Designing a minibinder against a Nanchangia anserum transcriptional repressor

The target is a transcriptional repressor from Nanchangia anserum, or possibly one domain of it.

Target sequence: MAATRKTRQRSAVERLLNDSTEFLSAQHIHHRLIHEGTSIGLATVYRNLTALADAHLVDVIHNQDGEALYRRCQHQESPHYHLICRSCGMTRDVADEAVETQLERLFAEHGFAEAEHSADLFGLCTSCADSDDS

Starting binder sequence: SEEAYVLYAFKEEVLEHKKLKTKGEKIQHIEDQYAAYLELIKKPKFSRKLLKEIEIEYKKAMAALN

Folding the sequences together gives this model.
């Protein structure tokens, strides 16, 4: 039996996310799916991403412009930081005990306790930073 | 921009009605797309200008069926 259209569309979104290590916008995901020949609308992409995020299967972050970016959930509740290229979405998951220690001190100095040890840090990857923009 | 892509995507997805056989199916498709996009752009981050542009394209598509 062939899968239903909705099941195929959801599977295509999930496959693309499983194949990527980057945080991607819904538009980027949609554009890639269309280029792969998947028949899916942008609003449908958003609905699938929202459902996956609600099920905790996808991580969601927001860039400086407020645009949501999505990635397959990879971490197991351990503290870590996401270094994210604001231009292309390249992401690296990093952990560093010294950084965590300093963040805990910062929280305490400002009257915070039980700090969550995760942060989304935006910058430019070397490829984007080296892009010709003379 | 994000809003330009949303508008582009709406226009392209509305045009998919041309693959449908009956006027009733075409109307239903356009109505479904319009409702889906209104829900998508309802969030505060999207401008009221985008909302107006989506409405204009919806009305154009419906008028073209008559």
């Amino acid at each position: 039996m062939a899968a239903t259209r909705k099941t195929r569309q959801r599977s295509a979104v999930e496959r693309l996310l499983n194949d990527s290590t980057e945080f991607l916008s819904a538009q980027h995901i949609h554009h890639r799916l269309i280029h792969e020949g998947t028949s899916i609308g942008l609003a449908t992409v958003y609905r699938n991403l929202t459902a996956l995020a609600d099920a905790h299967l996808v991580d969601v972050i927001h860039n400086q412009d407020g645009e949501a970016l999505y990635r397959r959930c990879q971490h197991q509740e351990s503290p870590h930081y996401h270094l994210i290229c604001r231009s292309c979405g390249m992401t690296r998951d990093v952990a560093d005990e010294a950084v965590e220690t300093q963040l805990e001190r910062l929280f305490a100095e400002h009257g915070f306790a039980e700090a969550e040890h995760s942060a989304d840090l935006f910058g430019l990857c070397t490829s984007c930073a080296d892009s010709d923009d003379s | 921009s994000e809003e330009a892509y949303v508008l582009y995507a709406f226009k392209e997805e509305v045009l998919e009605h041309k693959k449908l056989k009956t006027k009733g199916e075409k109307i239903q498709h356009i109505e479904d797309q319009y409702a889906a996009y209104l829900e998508l752009i309802k969030k505060p981050k999207f401008s009221r200008k985008l909302l107006k542009e989506i409405e204009i394209e919806y009305k154009k598509a419906m008028a073209a069926l008559n």

Every structure and verdict on binding here comes from prediction, and none has been checked by experiment.

Design 1. The starting binder is the first baseline. Its Glu2 hydrogen-bonds to target Tyr46 and, through its backbone, to Gln27, but lies near the like-charged Glu67. Its Leu40 rests against target Tyr46. What follows from changing Glu2 to Arg and Leu40 to Ser?

Result: Computed binding goes down, and the binder has no reliable placement. Arginine should relieve the repulsion, but any benefit may be outweighed by losing the glutamate's hydrogen bond or the leucine's nonpolar surface.

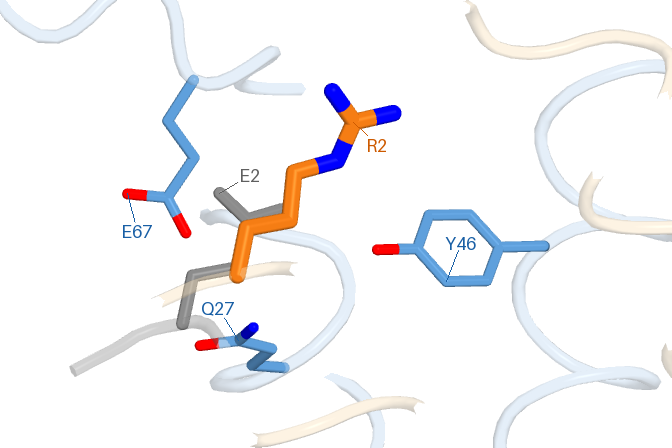
Binder Glu2 to Arg beside target Gln27, Tyr46 and Glu67, with the old side chain gray, the new one orange and target residues blue. Here and below, any dashes link polar atoms that lie close in one sampled model; a bond that most other predictions lack is treated as absent in the text.

Design 2. Farther along the binder's first helix, Glu13 touches target Gly41 and hydrogen-bonds to the backbone of Leu42. How does changing Glu13 to Asn fare, together with Glu2 to Gln beside target Tyr46?

Result: The design ranks worse, with an uncertain binding position. Both changes replace a carboxylate with a neutral amide, which could weaken either hydrogen bond.

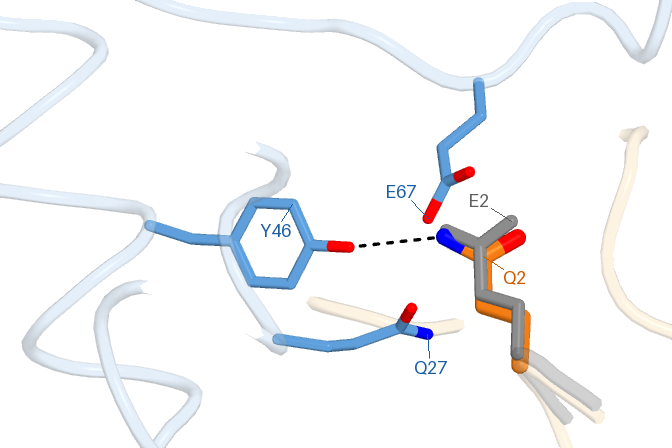
Binder Glu2 to Gln, with target Gln27, Tyr46 and Glu67.

Design 3. Binder Ser1 only grazes target Gln27, while Leu40, on the second helix, meets target Tyr46. What about Ser1 to Ala with Leu40 to Tyr?

Result: The modelled interface deteriorates, leaving no dependable contacts. Tyrosine may be too bulky for the leucine's place, though its effect cannot be separated from the alanine's.

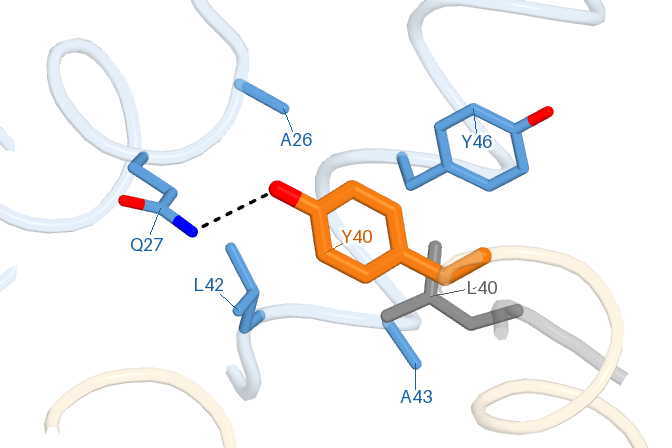
Binder Leu40 to Tyr near target Leu42, Ala43 and Tyr46.

Design 4. What if the only change is Ser1 to Gln, at the binder's tip where it brushes target Gln27?

Result: Computed binding is about level, and the baseline stays. Gln1 finds no lasting partner, suggesting that the serine's faint contact contributes little.

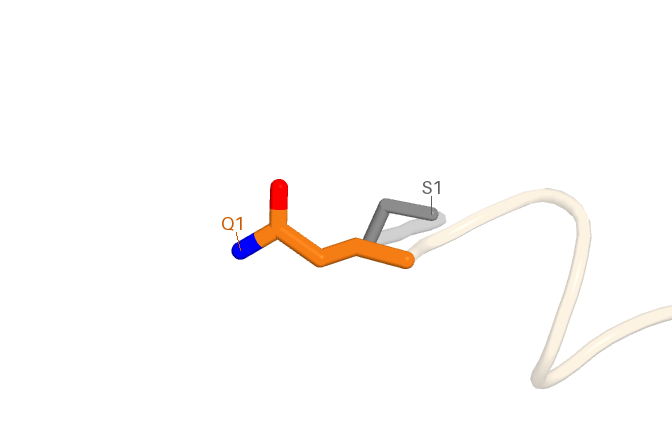
Binder Ser1 to Gln, with no target residue close enough to draw.

Design 5. Tyr37, on the binder's second helix, lies against target Ala43. What comes of Tyr37 to Phe, combined with Ser1 to Asn near target Gln27?

Result: This pair is inferior by the score and cannot be placed with confidence. Since position 1 tolerates glutamine, suspicion falls on the missing tyrosine hydroxyl, but this design does not isolate it.

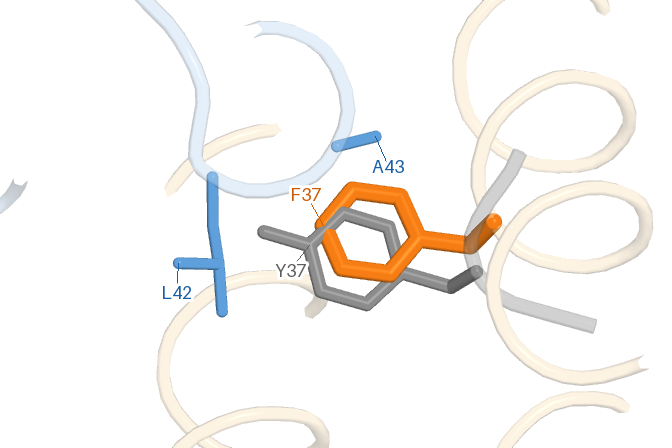
Binder Tyr37 to Phe, with target Leu42 and Ala43.

Design 6. Binder Glu12 has no regular contact with the target, and Ala36 just reaches target Ala43 and Arg47. How do Glu12 to Met and Ala36 to Lys affect the ranking?

Result: The design ranks worse, and its docking is unresolved. A long, positive lysine might crowd or repel target Arg47, although the methionine could also be responsible.

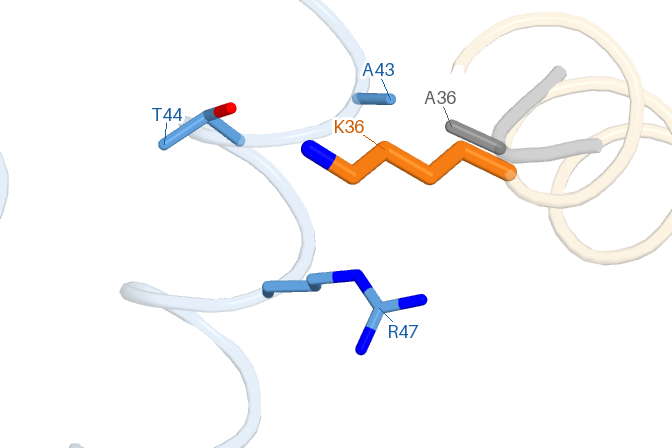
Binder Ala36 to Lys near target Ala43, Thr44 and Arg47.

Design 7. What does Tyr37 to Phe do alone, keeping the binder's ring that meets target Ala43 but removing its hydroxyl?

Result: Computed binding goes down, with no trustworthy pose. The hydroxyl therefore appears to matter. The contacts do not explain why, as they show no hydrogen bond from it to the target.

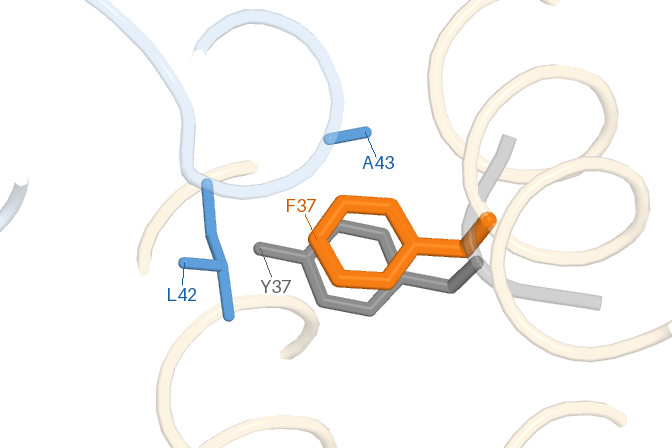
Binder Tyr37 to Phe beside target Leu42 and Ala43.

Design 8. Lys45, in a binder loop, skims target Gly66, Glu67 and Ala68. What is the effect of Lys45 to Gly?

Result: The ranking hardly moves, and the change is not kept. Gly45 makes no persistent contact, while binder Lys43 gains a hydrogen bond to target Thr50. Either Lys45 adds little or the new bond offsets its loss.

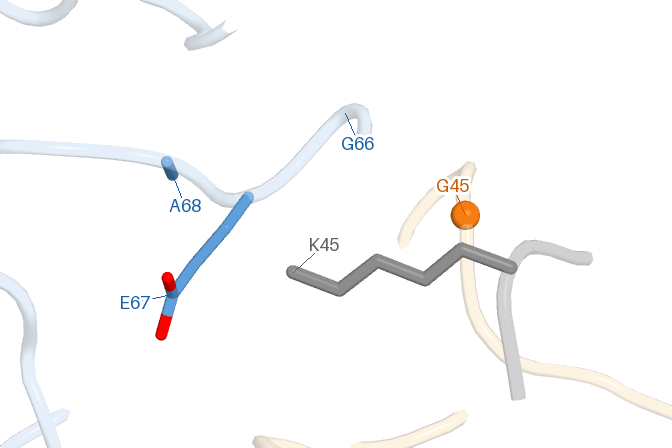
Binder Lys45 to Gly, with target Gly66, Glu67 and Ala68.

Design 9. Binder Glu13 bonds to the backbone of target Leu42, and binder Leu40 leans on target Tyr46. What happens with Glu13 to Ala and Leu40 to Gln?

Result: The modelled interface deteriorates sharply, and no clear arrangement emerges. Alanine's side chain cannot hydrogen-bond, and glutamine puts a polar group into a nonpolar contact, so both helices may lose a foothold.

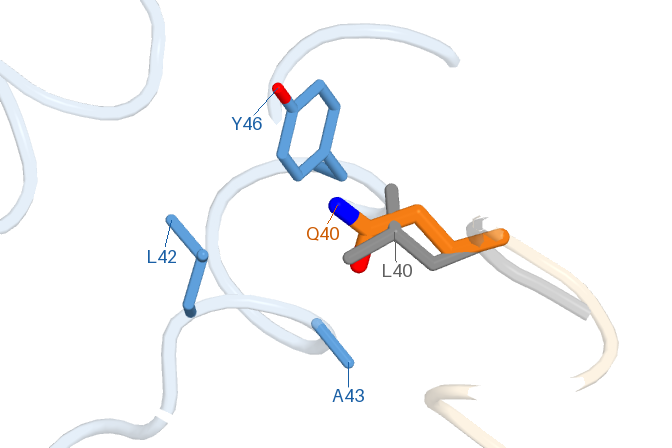
Binder Leu40 to Gln, laid onto the baseline pose near target Leu42, Ala43 and Tyr46.

Design 10. The binder's Glu2 and Glu13 hydrogen-bond to target Tyr46 and Leu42, respectively. Where do Glu2 to Arg and Glu13 to Phe lead?

Result: The design is far inferior by the score, and its contacts cannot be assigned. Neither new side chain is a useful hydrogen-bond acceptor, and the phenyl ring may also fit poorly against the target backbone around Gly41.

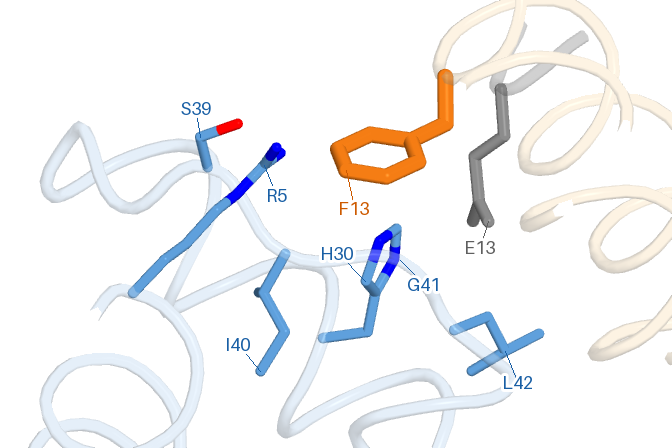
Binder Glu13 to Phe near target His30, Ile40, Gly41 and Leu42.

Design 11. At the same two hydrogen-bonding positions, Glu2 to Asp keeps the charge and Glu13 to Gln keeps the length. How does this binder compare?

Result: It ranks worse, without a convincing pose. Aspartate may fall short of target Tyr46, or neutral glutamine may hold the target backbone less well.

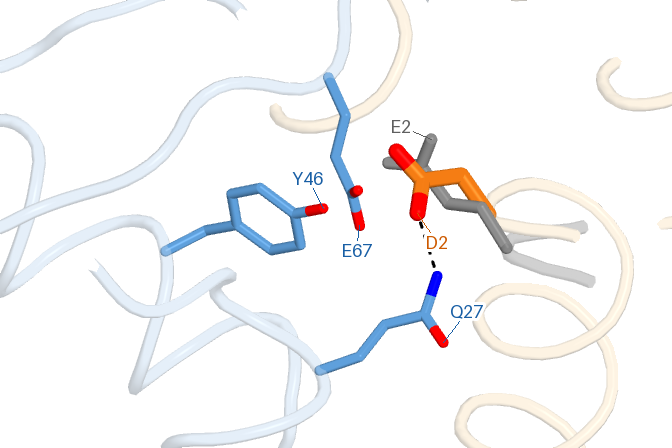
Binder Glu2 to Asp, with target Gln27, Tyr46 and Glu67.

Design 12. Binder Tyr5 nestles among target Gln27, His30 and Leu42 and hydrogen-bonds to His30. What follows from Tyr5 to Lys, plus Glu2 to Ile where the binder bonds to target Tyr46?

Result: Computed binding goes down steeply, and the placement becomes doubtful. Flexible lysine is probably a poor substitute for a broad ring, and isoleucine's side chain cannot hydrogen-bond. Their separate shares are unknown.

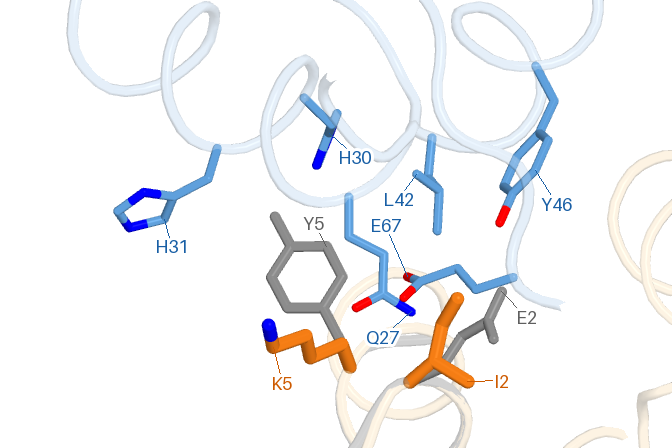
Binder Tyr5 to Lys and Glu2 to Ile, laid onto the baseline pose near target Gln27, His30, Leu42 and Tyr46.

Design 13. Binder Ser1 and Glu3 each make only glancing contact with target Gln27. What do Ser1 to Ala and Glu3 to Lys do?

Result: The design is inferior by the score, with no settled pose. Such faint contacts do not explain this. Serine and glutamate both suit the start of a helix, so the cost might lie in the binder's own structure.

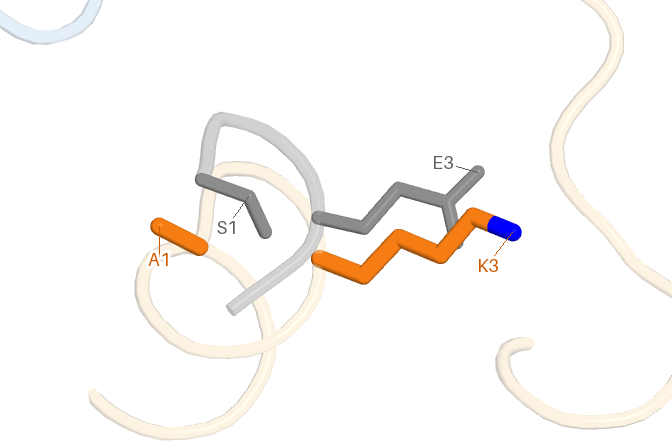
Binder Ser1 to Ala and Glu3 to Lys, with no target residue within drawing range.

Design 14. What does Glu13 to Asn do by itself, where the binder meets target Gly41 and the Leu42 backbone?

Result: It ranks far worse and yields no reliable complex. This isolates position 13, where a shorter, neutral side chain probably cannot maintain the backbone bond. The contacts do not show why the drop is milder in design 2, which also contains this change.

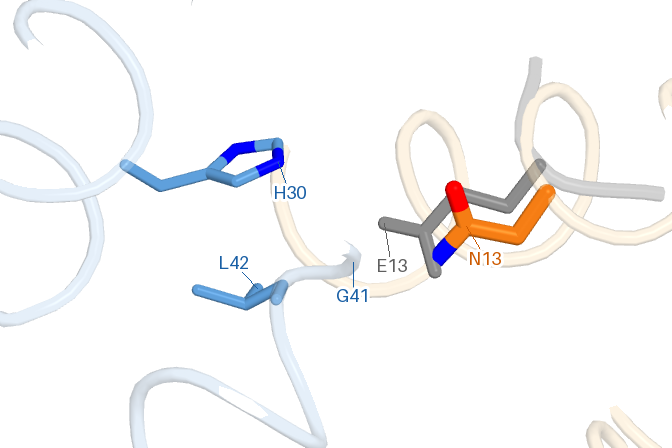
Binder Glu13 to Asn, with target His30, Gly41 and Leu42.

Design 15. Binder Tyr5 bonds to target His30, and binder Glu13 to target Leu42. How does the pair Tyr5 to Leu and Glu13 to Asp perform?

Result: The modelled interface deteriorates, and its geometry is uncertain. Leucine offers nonpolar bulk without a ring or hydroxyl, and aspartate offers charge with less reach. Either shortfall could account for the decline.

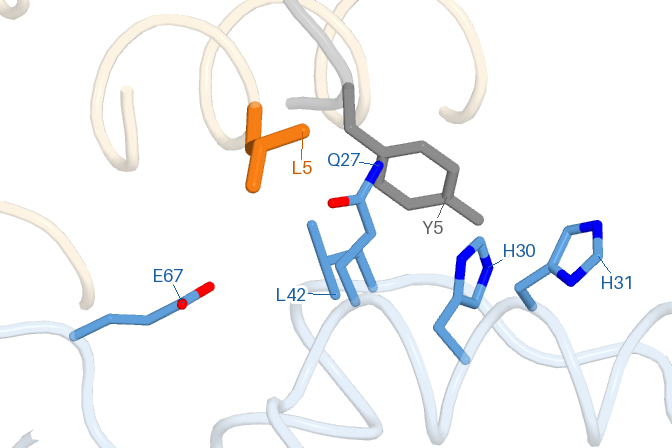
Binder Tyr5 to Leu near target Gln27, His30 and Leu42.

Design 16. On the binder's first helix, Tyr8 has no consistent target partner and Ala9 touches target Leu42. What is the effect of Tyr8 to Lys with Ala9 to Val?

Result: Computed binding goes up, and both changes enter the baseline. Val9 contacts target His30 as well as Leu42, while Lys8 still has no steady partner. The larger valine plausibly fills spare room, though neither change is tested alone.

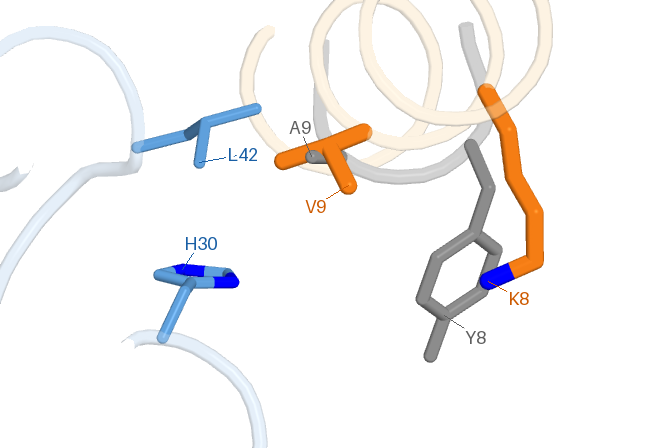
Binder Ala9 to Val and Tyr8 to Lys, with target His30 and Leu42.

Design 17. On this new baseline, what comes of Tyr37 to Met, which replaces the binder's ring against target Ala43 with a flexible chain?

Result: The modelled interface deteriorates greatly, leaving no credible pose. Together with the phenylalanine result, this suggests that nonpolar character is insufficient here and that tyrosine's shape and hydroxyl both count.

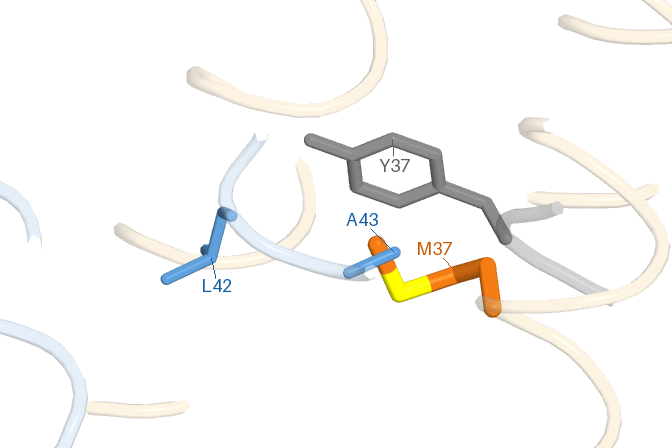
Binder Tyr37 to Met, with target Leu42 and Ala43.

Design 18. Glu25, on the binder's second helix, makes no sustained contact with the target. What does Glu25 to Ala do?

Result: Computed binding is essentially unchanged, so the baseline keeps Glu25. Alanine does not engage the target either, as expected for a position outside the interface.

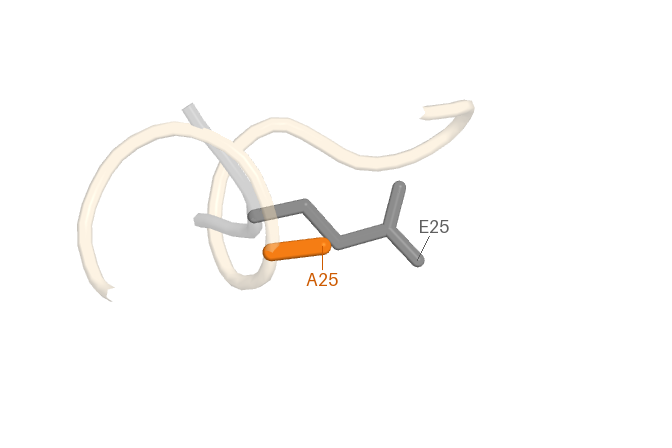
Binder Glu25 to Ala, with no target residue near enough to show.

Design 19. Pro44, at the end of the binder's second helix, has no stable target contact. How does Pro44 to Gln fare?

Result: The modelled interface improves greatly, and the change is kept. Gln44 lies against target Tyr46 and hydrogen-bonds to Thr50, while binder Glu39 gains a salt bridge to target Arg47. Glutamine supplies reach and a polar tip that proline lacks. Removing the proline may also let the helix end settle differently, which could explain the salt bridge.

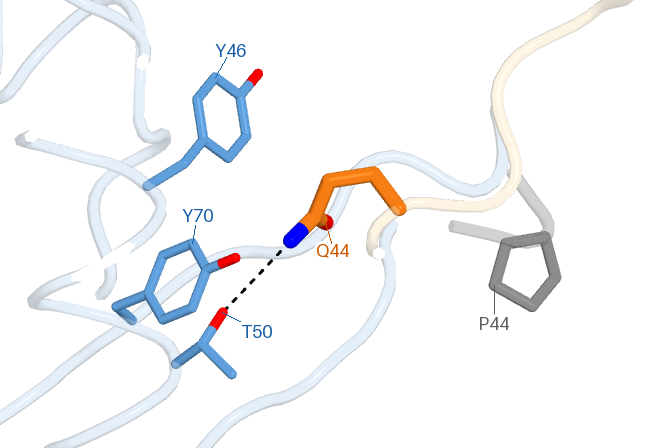
Binder Pro44 to Gln, with the old binder laid onto the new pose near target Tyr46, Thr50 and Tyr70.

The best design overall is design 19, carrying Tyr8 to Lys, Ala9 to Val and Pro44 to Gln. It ranks far better than the start, and its interface is predicted with confidence.

Final binder sequence: SEEAYVLKVFKEEVLEHKKLKTKGEKIQHIEDQYAAYLELIKKQKFSRKLLKEIEIEYKKAMAALN

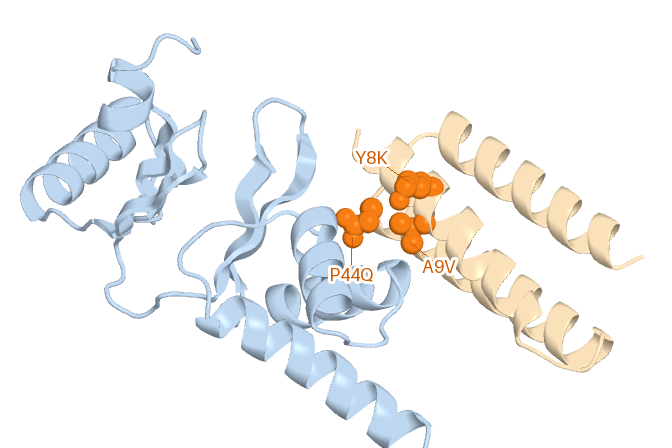
The whole final complex, with the target pale blue, the binder pale orange and side chains that differ from the start as orange spheres.

The predictions favor a binder that covers target Leu42 and Tyr46 and surrounds that packing with polar bonds. On the binder's first helix, Tyr5, Val6 and Val9 gather around target Leu42, with the tyrosine also bonding to target His30. Glutamates flank this patch: Glu13 reaches the target backbone at Leu42, and Glu2 reaches target Tyr46 despite the nearby Glu67.

On the second helix, they favor tyrosine at 37 against target Ala43, an acid at 39 facing target Arg47, nonpolar leucine at 40 against target Ala43 and Tyr46, and glutamine at 44 reaching target Tyr46 and Thr50. Binder Phe46, in the following loop, adds an aromatic contact with target Tyr46.

The clearest changes to avoid are Glu13 to Asn and Tyr37 to Phe or Met, each of which lowers computed binding alone. Replacing binder Glu2, Tyr5 or Leu40, or placing lysine at 3 or 36, also looks unfavorable, but that evidence comes only from paired changes. Binder positions 1, 25 and 45 tolerate the single changes tried, with no predicted gain.